Substitutions in a nanobody against an archaeal HxlR-type protein

The target was an HxlR-type helix-turn-helix domain protein from a Thermoplasmata archaeon. Its site combined a helix and adjoining loop with a helical stretch further along the chain, where hydrophobic side chains lay among charged, mostly basic ones.

Target sequence: MKTARALPGSPPCDFEATFELLGQKHVLVILRALLEKSPRRFNELQESVSVNTATLSDRLKRLENLGIIQRRALAVAPRRIEYRLTPMGRDLLKIFRTMMEWRRKYSAGTASRERMSRTRARPSPG

The binder was a 113-residue nanobody, with this starting sequence: EVQLVESGGGVVQPGGSLRLSCVASRIDVSLTFMAWYRQTPGNQRDWLATISLGGGTSYADSVKGRFTVSRDNAKNTVYLQMNSLRPEDTALYYCRDQVNDYWGQGTLVTVSS

Backbone model:
């Protein structure tokens, strides 16, 4: 992992590692997939995120190391591994809310969307 | 306390349609991930659909193309529009705040002739 130089008065290194992880490609969409349905198996996440095996494995390991997700090996045959958000991970909903508020504030027509959207269908789902 | 109250269940013939409603109190449905599940006797609750913060939706393969989840933020209500109903859709249907793990009490849907 490439570490950035800490500025004077900066938070501890775990804040910087968290910031770096959340900024990596696929990490936020993996977390969104787990907010949509939890638990999920590896293959379910891979299909939902459209990401190669090595990248997904790396991202999940990093998220697990930070306590954001939990990996559980079920004692069945064949062995099943599931991933779920921890309570710490579920709190990331607050970050997603802020992102949506920011997007809504700066999207075209945000201030008048209530009146205009009442004459049309709901915005397209993703 | 958070409450989720489902309604709109009933008896319908195969091929018919129903719209389920989930009215929430003490949470804002637009600020979380809201989901629908169903359960048949002796089985676990099966995930069906989720509507996200931005209105994006996702569906289980078993209901894609037949079920649509939507939301009316002004009424703090989530809907499940169920079309082309089949006998195997007979179940108790639950609304859930997926993130905070609140469940409604369920509404019964019976698909039979």
């Amino acid at each position: 992992m490439k570490t950035a130089r800490a500025l004077p008065g900066s938070p501890p290194c775990d804040f910087e590692a968290t910031f770096e992880l959340l900024g990596q490609k696929h990490v936020l969409v993996i977390l969104r997939a787990l907010l949509e349905k939890s638990p999920r198996r590896f293959n379910e996440l891979q299909e939902s995120v459209s990401v190669n095996t090595a990248t997904l494995s790396d991202r999940l390991k990093r998220l697990e190391n930070l306590g954001i997700i939990q990996r559980r090996a079920l004692a069945v045959a064949p062995r099943r591994i599931e991933y779920r958000l921890t309570p710490m991970g579920r709190d990331l909903l607050k970050i997603f809310r802020t992102m949506m508020e920011w997007r809504r504030k700066y999207s075209a027509g945000t201030a008048s969307r209530e009146r205009m959207s009442r004459t049309r269908a709901r915005p397209s789902p993703g | 306390e958070v409450q989720l109250v489902e309604s709109g269940g009933g008896v319908v013939q195969p091929g018919g349609s129903l719209r389920l409603s989930c009215v929430a109190s003490r949470i804002d449905v637009s600020l979380t991930f809201m989901a629908w599940y169903r359960q048949t006797p002796g089985n676990q609750r099966d995930w069906l659909a989720t509507i996200s913060l931005g209105g994006g939706t996702s569906y289980a393969d078993s209901v894609k193309g037949r079920f649509t989840v939507s939301r009316d933020n002004a009424k703090n209500t989530v809907y499940l529009q169920m079309n082309s109903l089949r006998p195997e859709d007979t179940a108790l249907y639950y609304c859930r705040d997926q993130v905070n793990d609140y469940w409604g009490q369920g509404t019964l849907v019976t698909v039979s002739s």

All structures and outcomes here were computed, and no measured affinity supports them. Numbering is sequential along each chain and follows no antibody scheme. Each mutant was made from the best design so far, called the reference, and compared with it.

In the starting model, the binder's F33, T50 and Q98 gathered around the target's E36, and framework W47 rested on the target's K37. The binder's L31, L53 and V99 lay along the target's other helical stretch, between R90 and R104.

L31F+G55P+S58G, applied to the starting design, yielded a far looser predicted binder. In CDR1, L31 had rested against the target's R97 and formed a backbone hydrogen bond with it. In CDR2, G55 had no consistent contact and S58 only grazed the target's E36. The mutant could not be placed reliably on the target. Proline restricts a backbone and glycine loosens it, so CDR2 may have changed shape, but the effects of the three substitutions could not be separated.

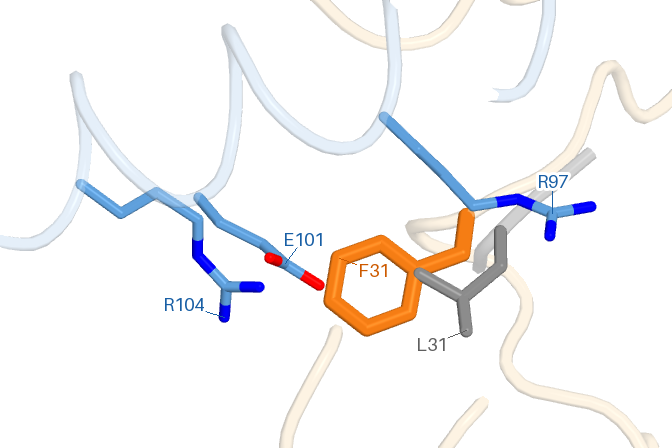
The binder's L31F beside the target's R97, E101 and R104, with the old side chain gray, the new one orange and target residues blue. Each close-up shows one of several predicted models, with close polar atoms joined by dashes; the text counts only contacts that most of the models share.

The binder was changed by Q98N, with no net effect on predicted binding. In CDR3, the shorter amide still hydrogen-bonded to the backbone of the target's E36, although it gave up glutamine's packing against that residue. The hydrogen bond therefore seemed to matter more than side-chain length. The starting design remained the reference.

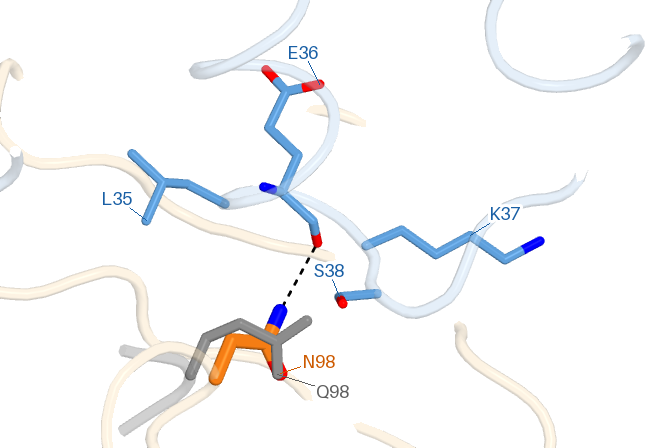
Q98N with the target's L35, E36, K37 and S38.

With L53M, predicted affinity increased. In CDR2, leucine had lain against the target's L93, F96, R97 and M100, with a backbone hydrogen bond to R104. Methionine kept all of this except L93. Nearby, the binder's S30 gained side-chain and backbone hydrogen bonds to the target's R104, and L31 reached the target's M100. In exchange, the binder lost the hydrogen bond from L31 to R97 and the contacts of F33 with L93 and V99 with R90. The flexible, unbranched methionine may have let the loops settle closer to the R104 end of the site. L53M was carried forward in the new reference.

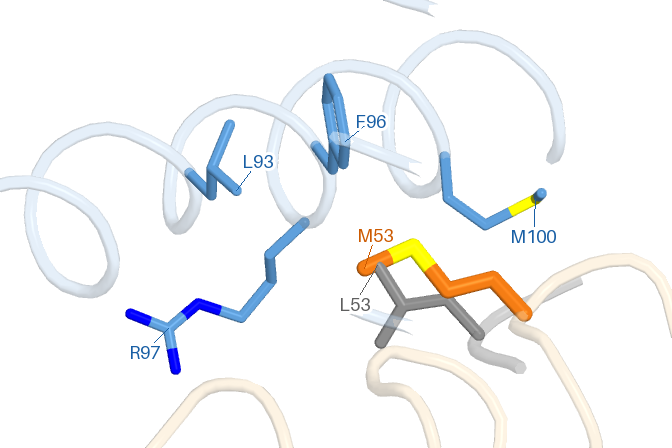
L53M with the target's L93, F96, R97 and M100.

Compared with that reference, the mutant carrying S30Q showed a loss of predicted affinity. Serine had held the target's R104 through both its hydroxyl and its backbone, whereas glutamine only brushed it. A hydrogen bond from the binder's S52 to the target's R32 also disappeared. Glutamine can form hydrogen bonds too, but was probably too long for an arginine this close to the CDR1 backbone.

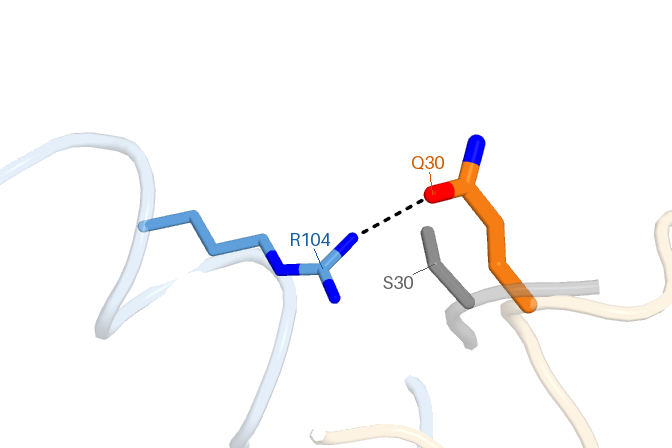
S30Q beside the target's R104.

L31Y+F33L+M53E yielded a much weaker binder in the prediction. In the reference, L31 had lain against the target's R97, M100 and E101, F33 against R32, L35 and E36, and M53 against F96, R97 and M100. No dependable complex emerged for the mutant. Putting a carboxylate on a largely hydrophobic patch was a plausible cost, as was removing the ring at position 33, but no single substitution could be blamed.

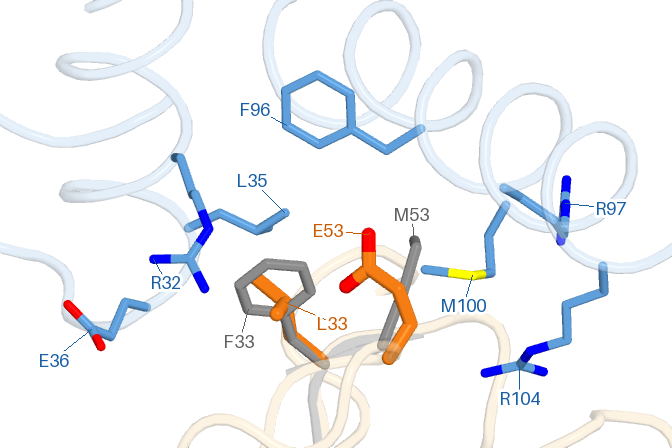
M53E and F33L, laid onto the earlier design's pose, with the target's R32, L35, E36, F96, R97, M100 and R104.

The substitution S58D was followed by a severe impairment of modelled binding. Serine had made only glancing contact with the target's E36, yet with aspartate the binder's position became uncertain. Repulsion between the neighbouring carboxylates was one possible cause, and crowding by a larger side chain was another.

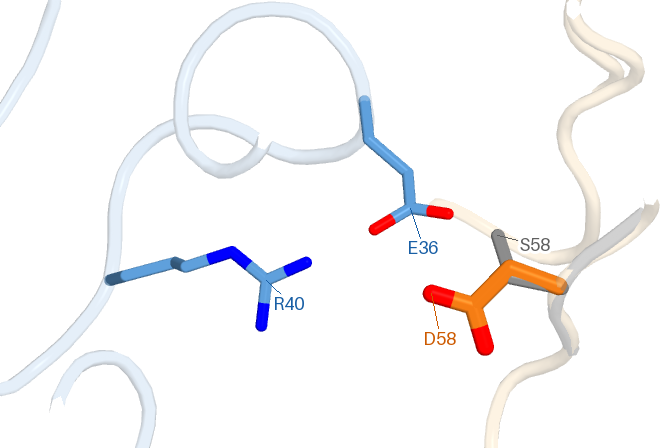
S58D, laid onto the earlier design's pose, near the target's E36 and R40.

With G54L, predicted affinity decreased sharply. This CDR2 glycine had just skimmed the target's M100, and the leucine mutant had no well-defined binding mode. Although leucine would suit a methionine neighbour chemically, there may have been no room for it, or the loop may have needed backbone angles that favor glycine.

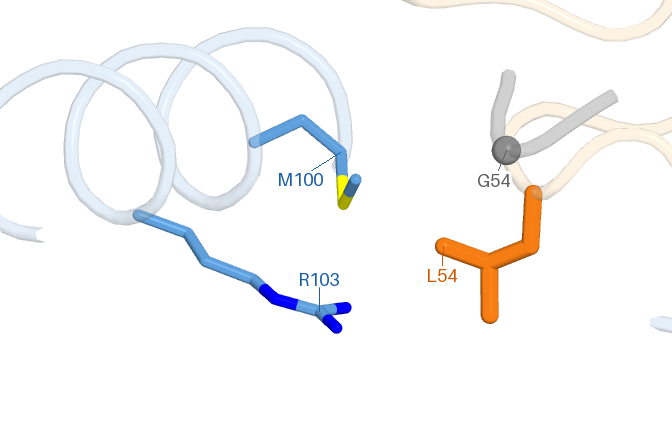
G54L near the target's M100 and R103.

Against the reference, S58R showed a large loss of predicted affinity. Arginine might have turned serine's faint contact with the target's E36 into a salt bridge, but the model found no reliable placement. Since both charges had now fared badly, repulsion from E36 could not be the whole explanation. Position 58 more likely had little tolerance for added bulk or for charge of either sign.

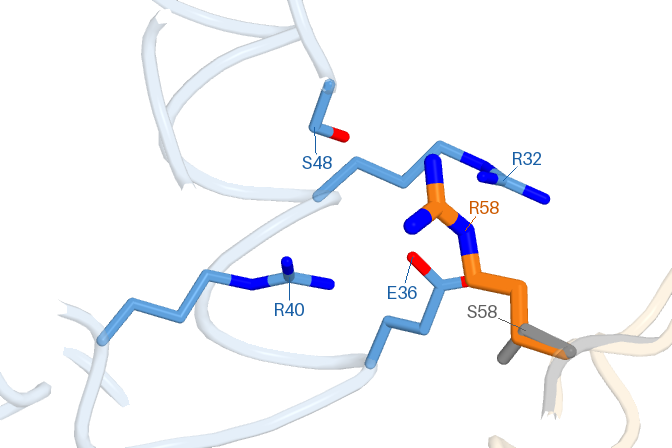
S58R, laid onto the earlier design's pose, with the target's R32, E36, R40 and S48.

F33H yielded a far looser predicted binder. Phenylalanine had covered the target's L35 and the neighbouring R32 and E36, whose side chains offer nonpolar stems beneath their charged tips. With histidine, the complex could not be modelled with confidence. A smaller, more polar ring apparently could not replace that hydrophobic surface.

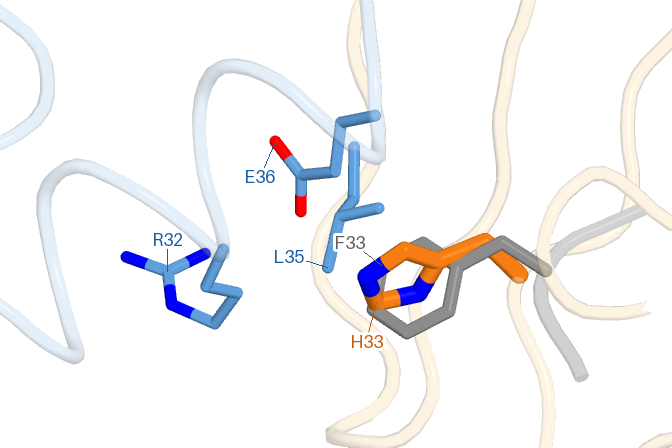
F33H with the target's R32, L35 and E36.

The binder was changed by L31M, and its predicted binding was impaired. Methionine kept leucine's contacts with the target's R97, M100 and E101 and extended to R104, but the binder's S30 lost its hydrogen bonds to that arginine. The added contact probably did not repay their loss. As with S30Q, a weaker prediction accompanied disruption of the pairing between the binder's serine and the target's R104.

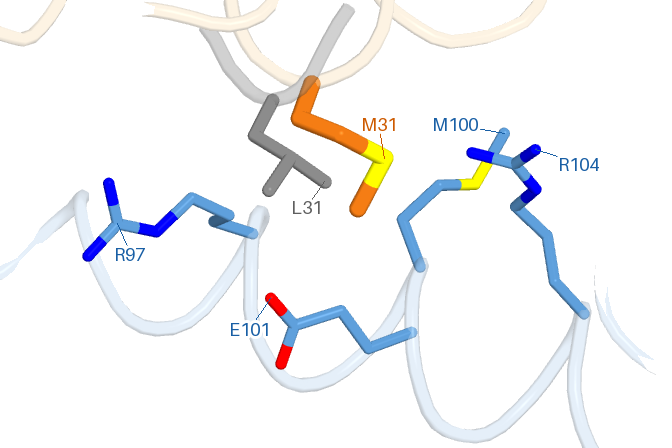
L31M with the target's R97, M100, E101 and R104.

For F33H+G54I+D101Y, computed affinity fell far below the reference. The substitutions removed the phenylalanine over the target's L35, added bulk beside the target's M100, and replaced a CDR3 aspartate that had rested against the target's R90. The mutant's placement was unresolved. F33H alone had been enough for such a drop, and G54I resembled G54L, so little could be learned about D101Y.

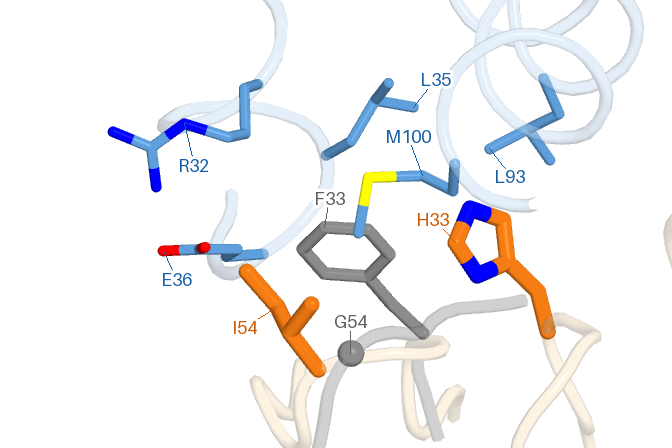
F33H and G54I with the target's R32, L35, E36, L93 and M100.

The mutant carrying F33N+S52N+R96G showed a steep loss of predicted affinity. Besides the ring at position 33, it replaced the serine that had hydrogen-bonded to the target's R32 and a CDR3 arginine that had sat near the like-charged target R90. No trustworthy complex was obtained. Any relief of repulsion from R96G was either absent or outweighed by other effects.

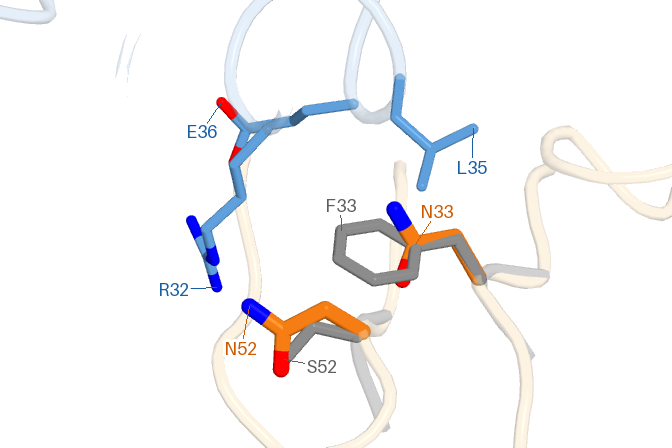
F33N and S52N, laid onto the earlier design's pose, with the target's R32, L35 and E36.

L31G+G54F+Q98D yielded a binder predicted to be far weaker. It removed the side chain lying across the target's R97, M100 and E101 and put a ring at the apparently cramped position 54. It also replaced Q98, which in this reference hydrogen-bonded to the backbone of the target's L35 and E36 and, through its own backbone, to R90. Unlike an amide, aspartate cannot normally donate a side-chain hydrogen bond. Any of these changes could have left the mutant without a settled binding mode, as it was.

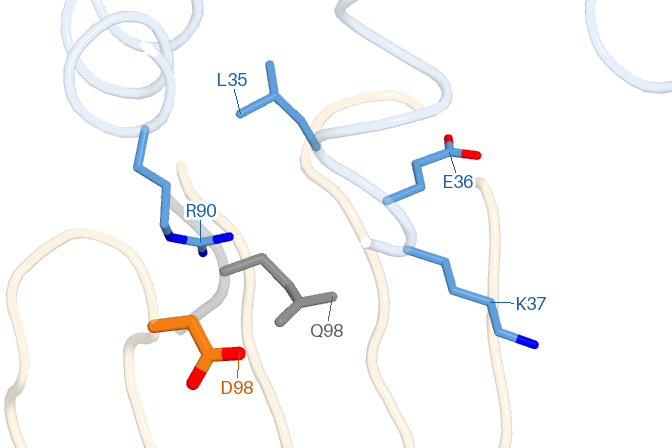
Q98D with the target's L35, E36, K37 and R90.

The binder was changed by F33N alone, and a major impairment of predicted binding followed. With a small amide replacing the ring against the target's R32, L35 and E36, the nanobody again could not be positioned reliably. Together with F33H, this suggested that position 33 needed a broad nonpolar side chain despite its charged neighbours.

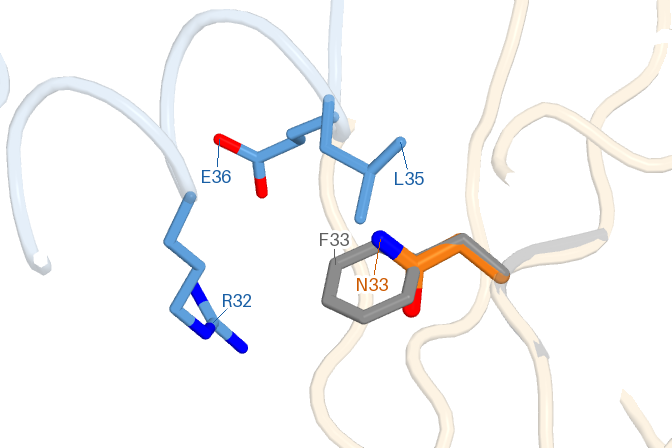
F33N, laid onto the earlier design's pose, with the target's R32, L35 and E36.

With T50D+R96K+V99T, predicted affinity decreased greatly. In CDR2, T50 had rested on the target's E36 and hydrogen-bonded to its backbone. In CDR3, R96 had been near the target's R90, and V99 had lain against the target's L35 and K94. The model gave no credible arrangement for the mutant. R96K preserved the charge, while T50D set one acid beside another and V99T made a nonpolar contact more polar. The latter two were the likelier causes, though neither was tested alone.

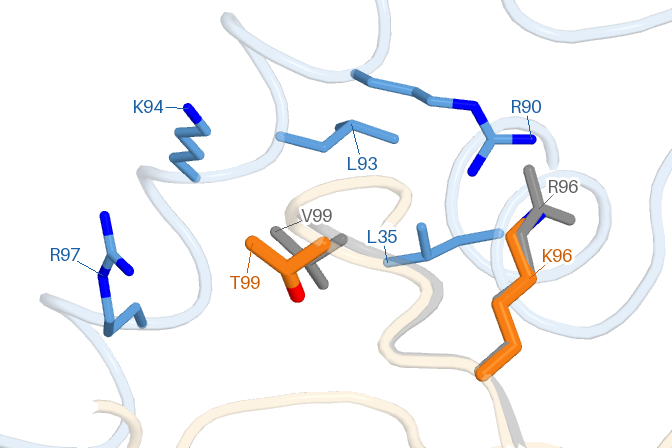
V99T and R96K, laid onto the earlier design's pose, with the target's L35, R90, L93, K94 and R97.

In comparison to the reference, the binder carrying V99I showed a gain in predicted affinity. Isoleucine touched the same target residues as valine, L35 and K94, so no new partner explained the gain. Its extra carbon may have filled the space between the leucine and the lysine's stem more completely. V99I joined L53M in the reference.

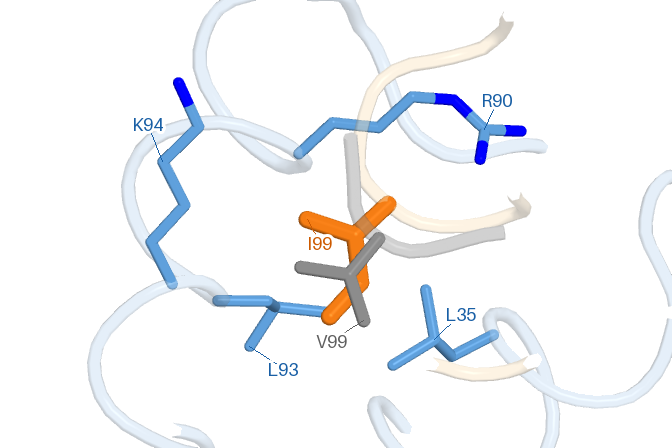
V99I with the target's L35, R90, L93 and K94.

L31Y+Q98N+N100D yielded a tighter predicted binder. Tyrosine kept leucine's contacts with the target's R97, M100 and E101, reached R104, and restored the backbone hydrogen bond to R97. Unlike methionine at this position, it left the hydrogen bonds of the binder's S30 intact. N98 retained hydrogen bonds to the target's L35 backbone and R90, but lost the one to E36 and the packing against L35. In CDR3, N100 had only grazed the target's K94, whereas D100 formed a salt bridge with the target's R97. Elsewhere, the binder's I99 also reached R97, and its S58 now hydrogen-bonded to and rested against the target's E36.

Q98N had been neutral in the starting design, so the tyrosine and the salt bridge were the more plausible sources of the gain, but neither was isolated. The presence of L31Y here also suggested that the earlier loss with L31Y+F33L+M53E owed more to the other two substitutions. This mutant became the reference.

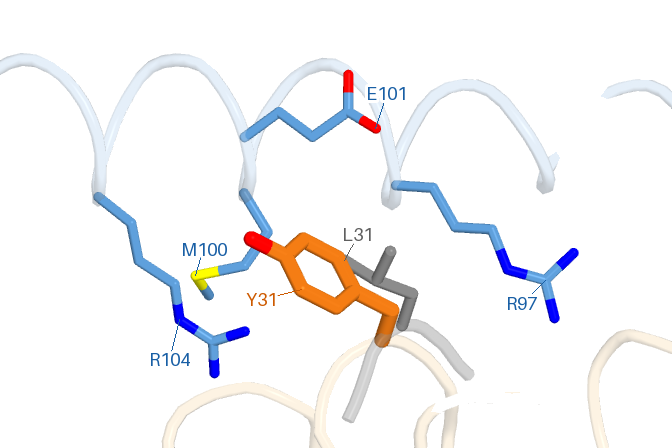
L31Y with the target's R97, M100, E101 and R104.

The best design overall carried L31Y+L53M+Q98N+V99I+N100D. It was predicted to bind far better than the starting design, and its interface was modelled with confidence.

Final sequence: EVQLVESGGGVVQPGGSLRLSCVASRIDVSYTFMAWYRQTPGNQRDWLATISMGGGTSYADSVKGRFTVSRDNAKNTVYLQMNSLRPEDTALYYCRDNIDDYWGQGTLVTVSS

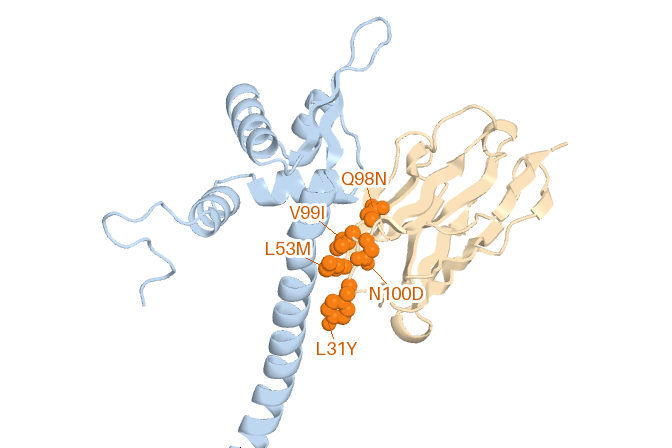
The whole final complex, with the target pale blue, the binder pale orange and the side chains that differ from the start as orange spheres.

For this target, the predictions favored nonpolar side chains over the hydrophobic patches, with well-placed hydrogen bonds around them. On the binder, that meant phenylalanine at 33 over the target's R32, L35 and E36, methionine at 53 on the target's F96, R97 and M100, and isoleucine at 99 against the target's L35 and K94. The polar anchors were serine at 30 for the target's R104, and threonine at 50 and an amide at 98 for the target's backbone around L35 and E36. Tyrosine at 31 and aspartate at 100, both engaging the target's R97, were favored as part of a combination.

The predictions disfavored polar replacements at binder position 33, bulk at 54, either charge at 58, and substitutions that cost S30 its hold on the target's R104. Even where they scarcely touched the target, the binder's G54 and S58 were best left small.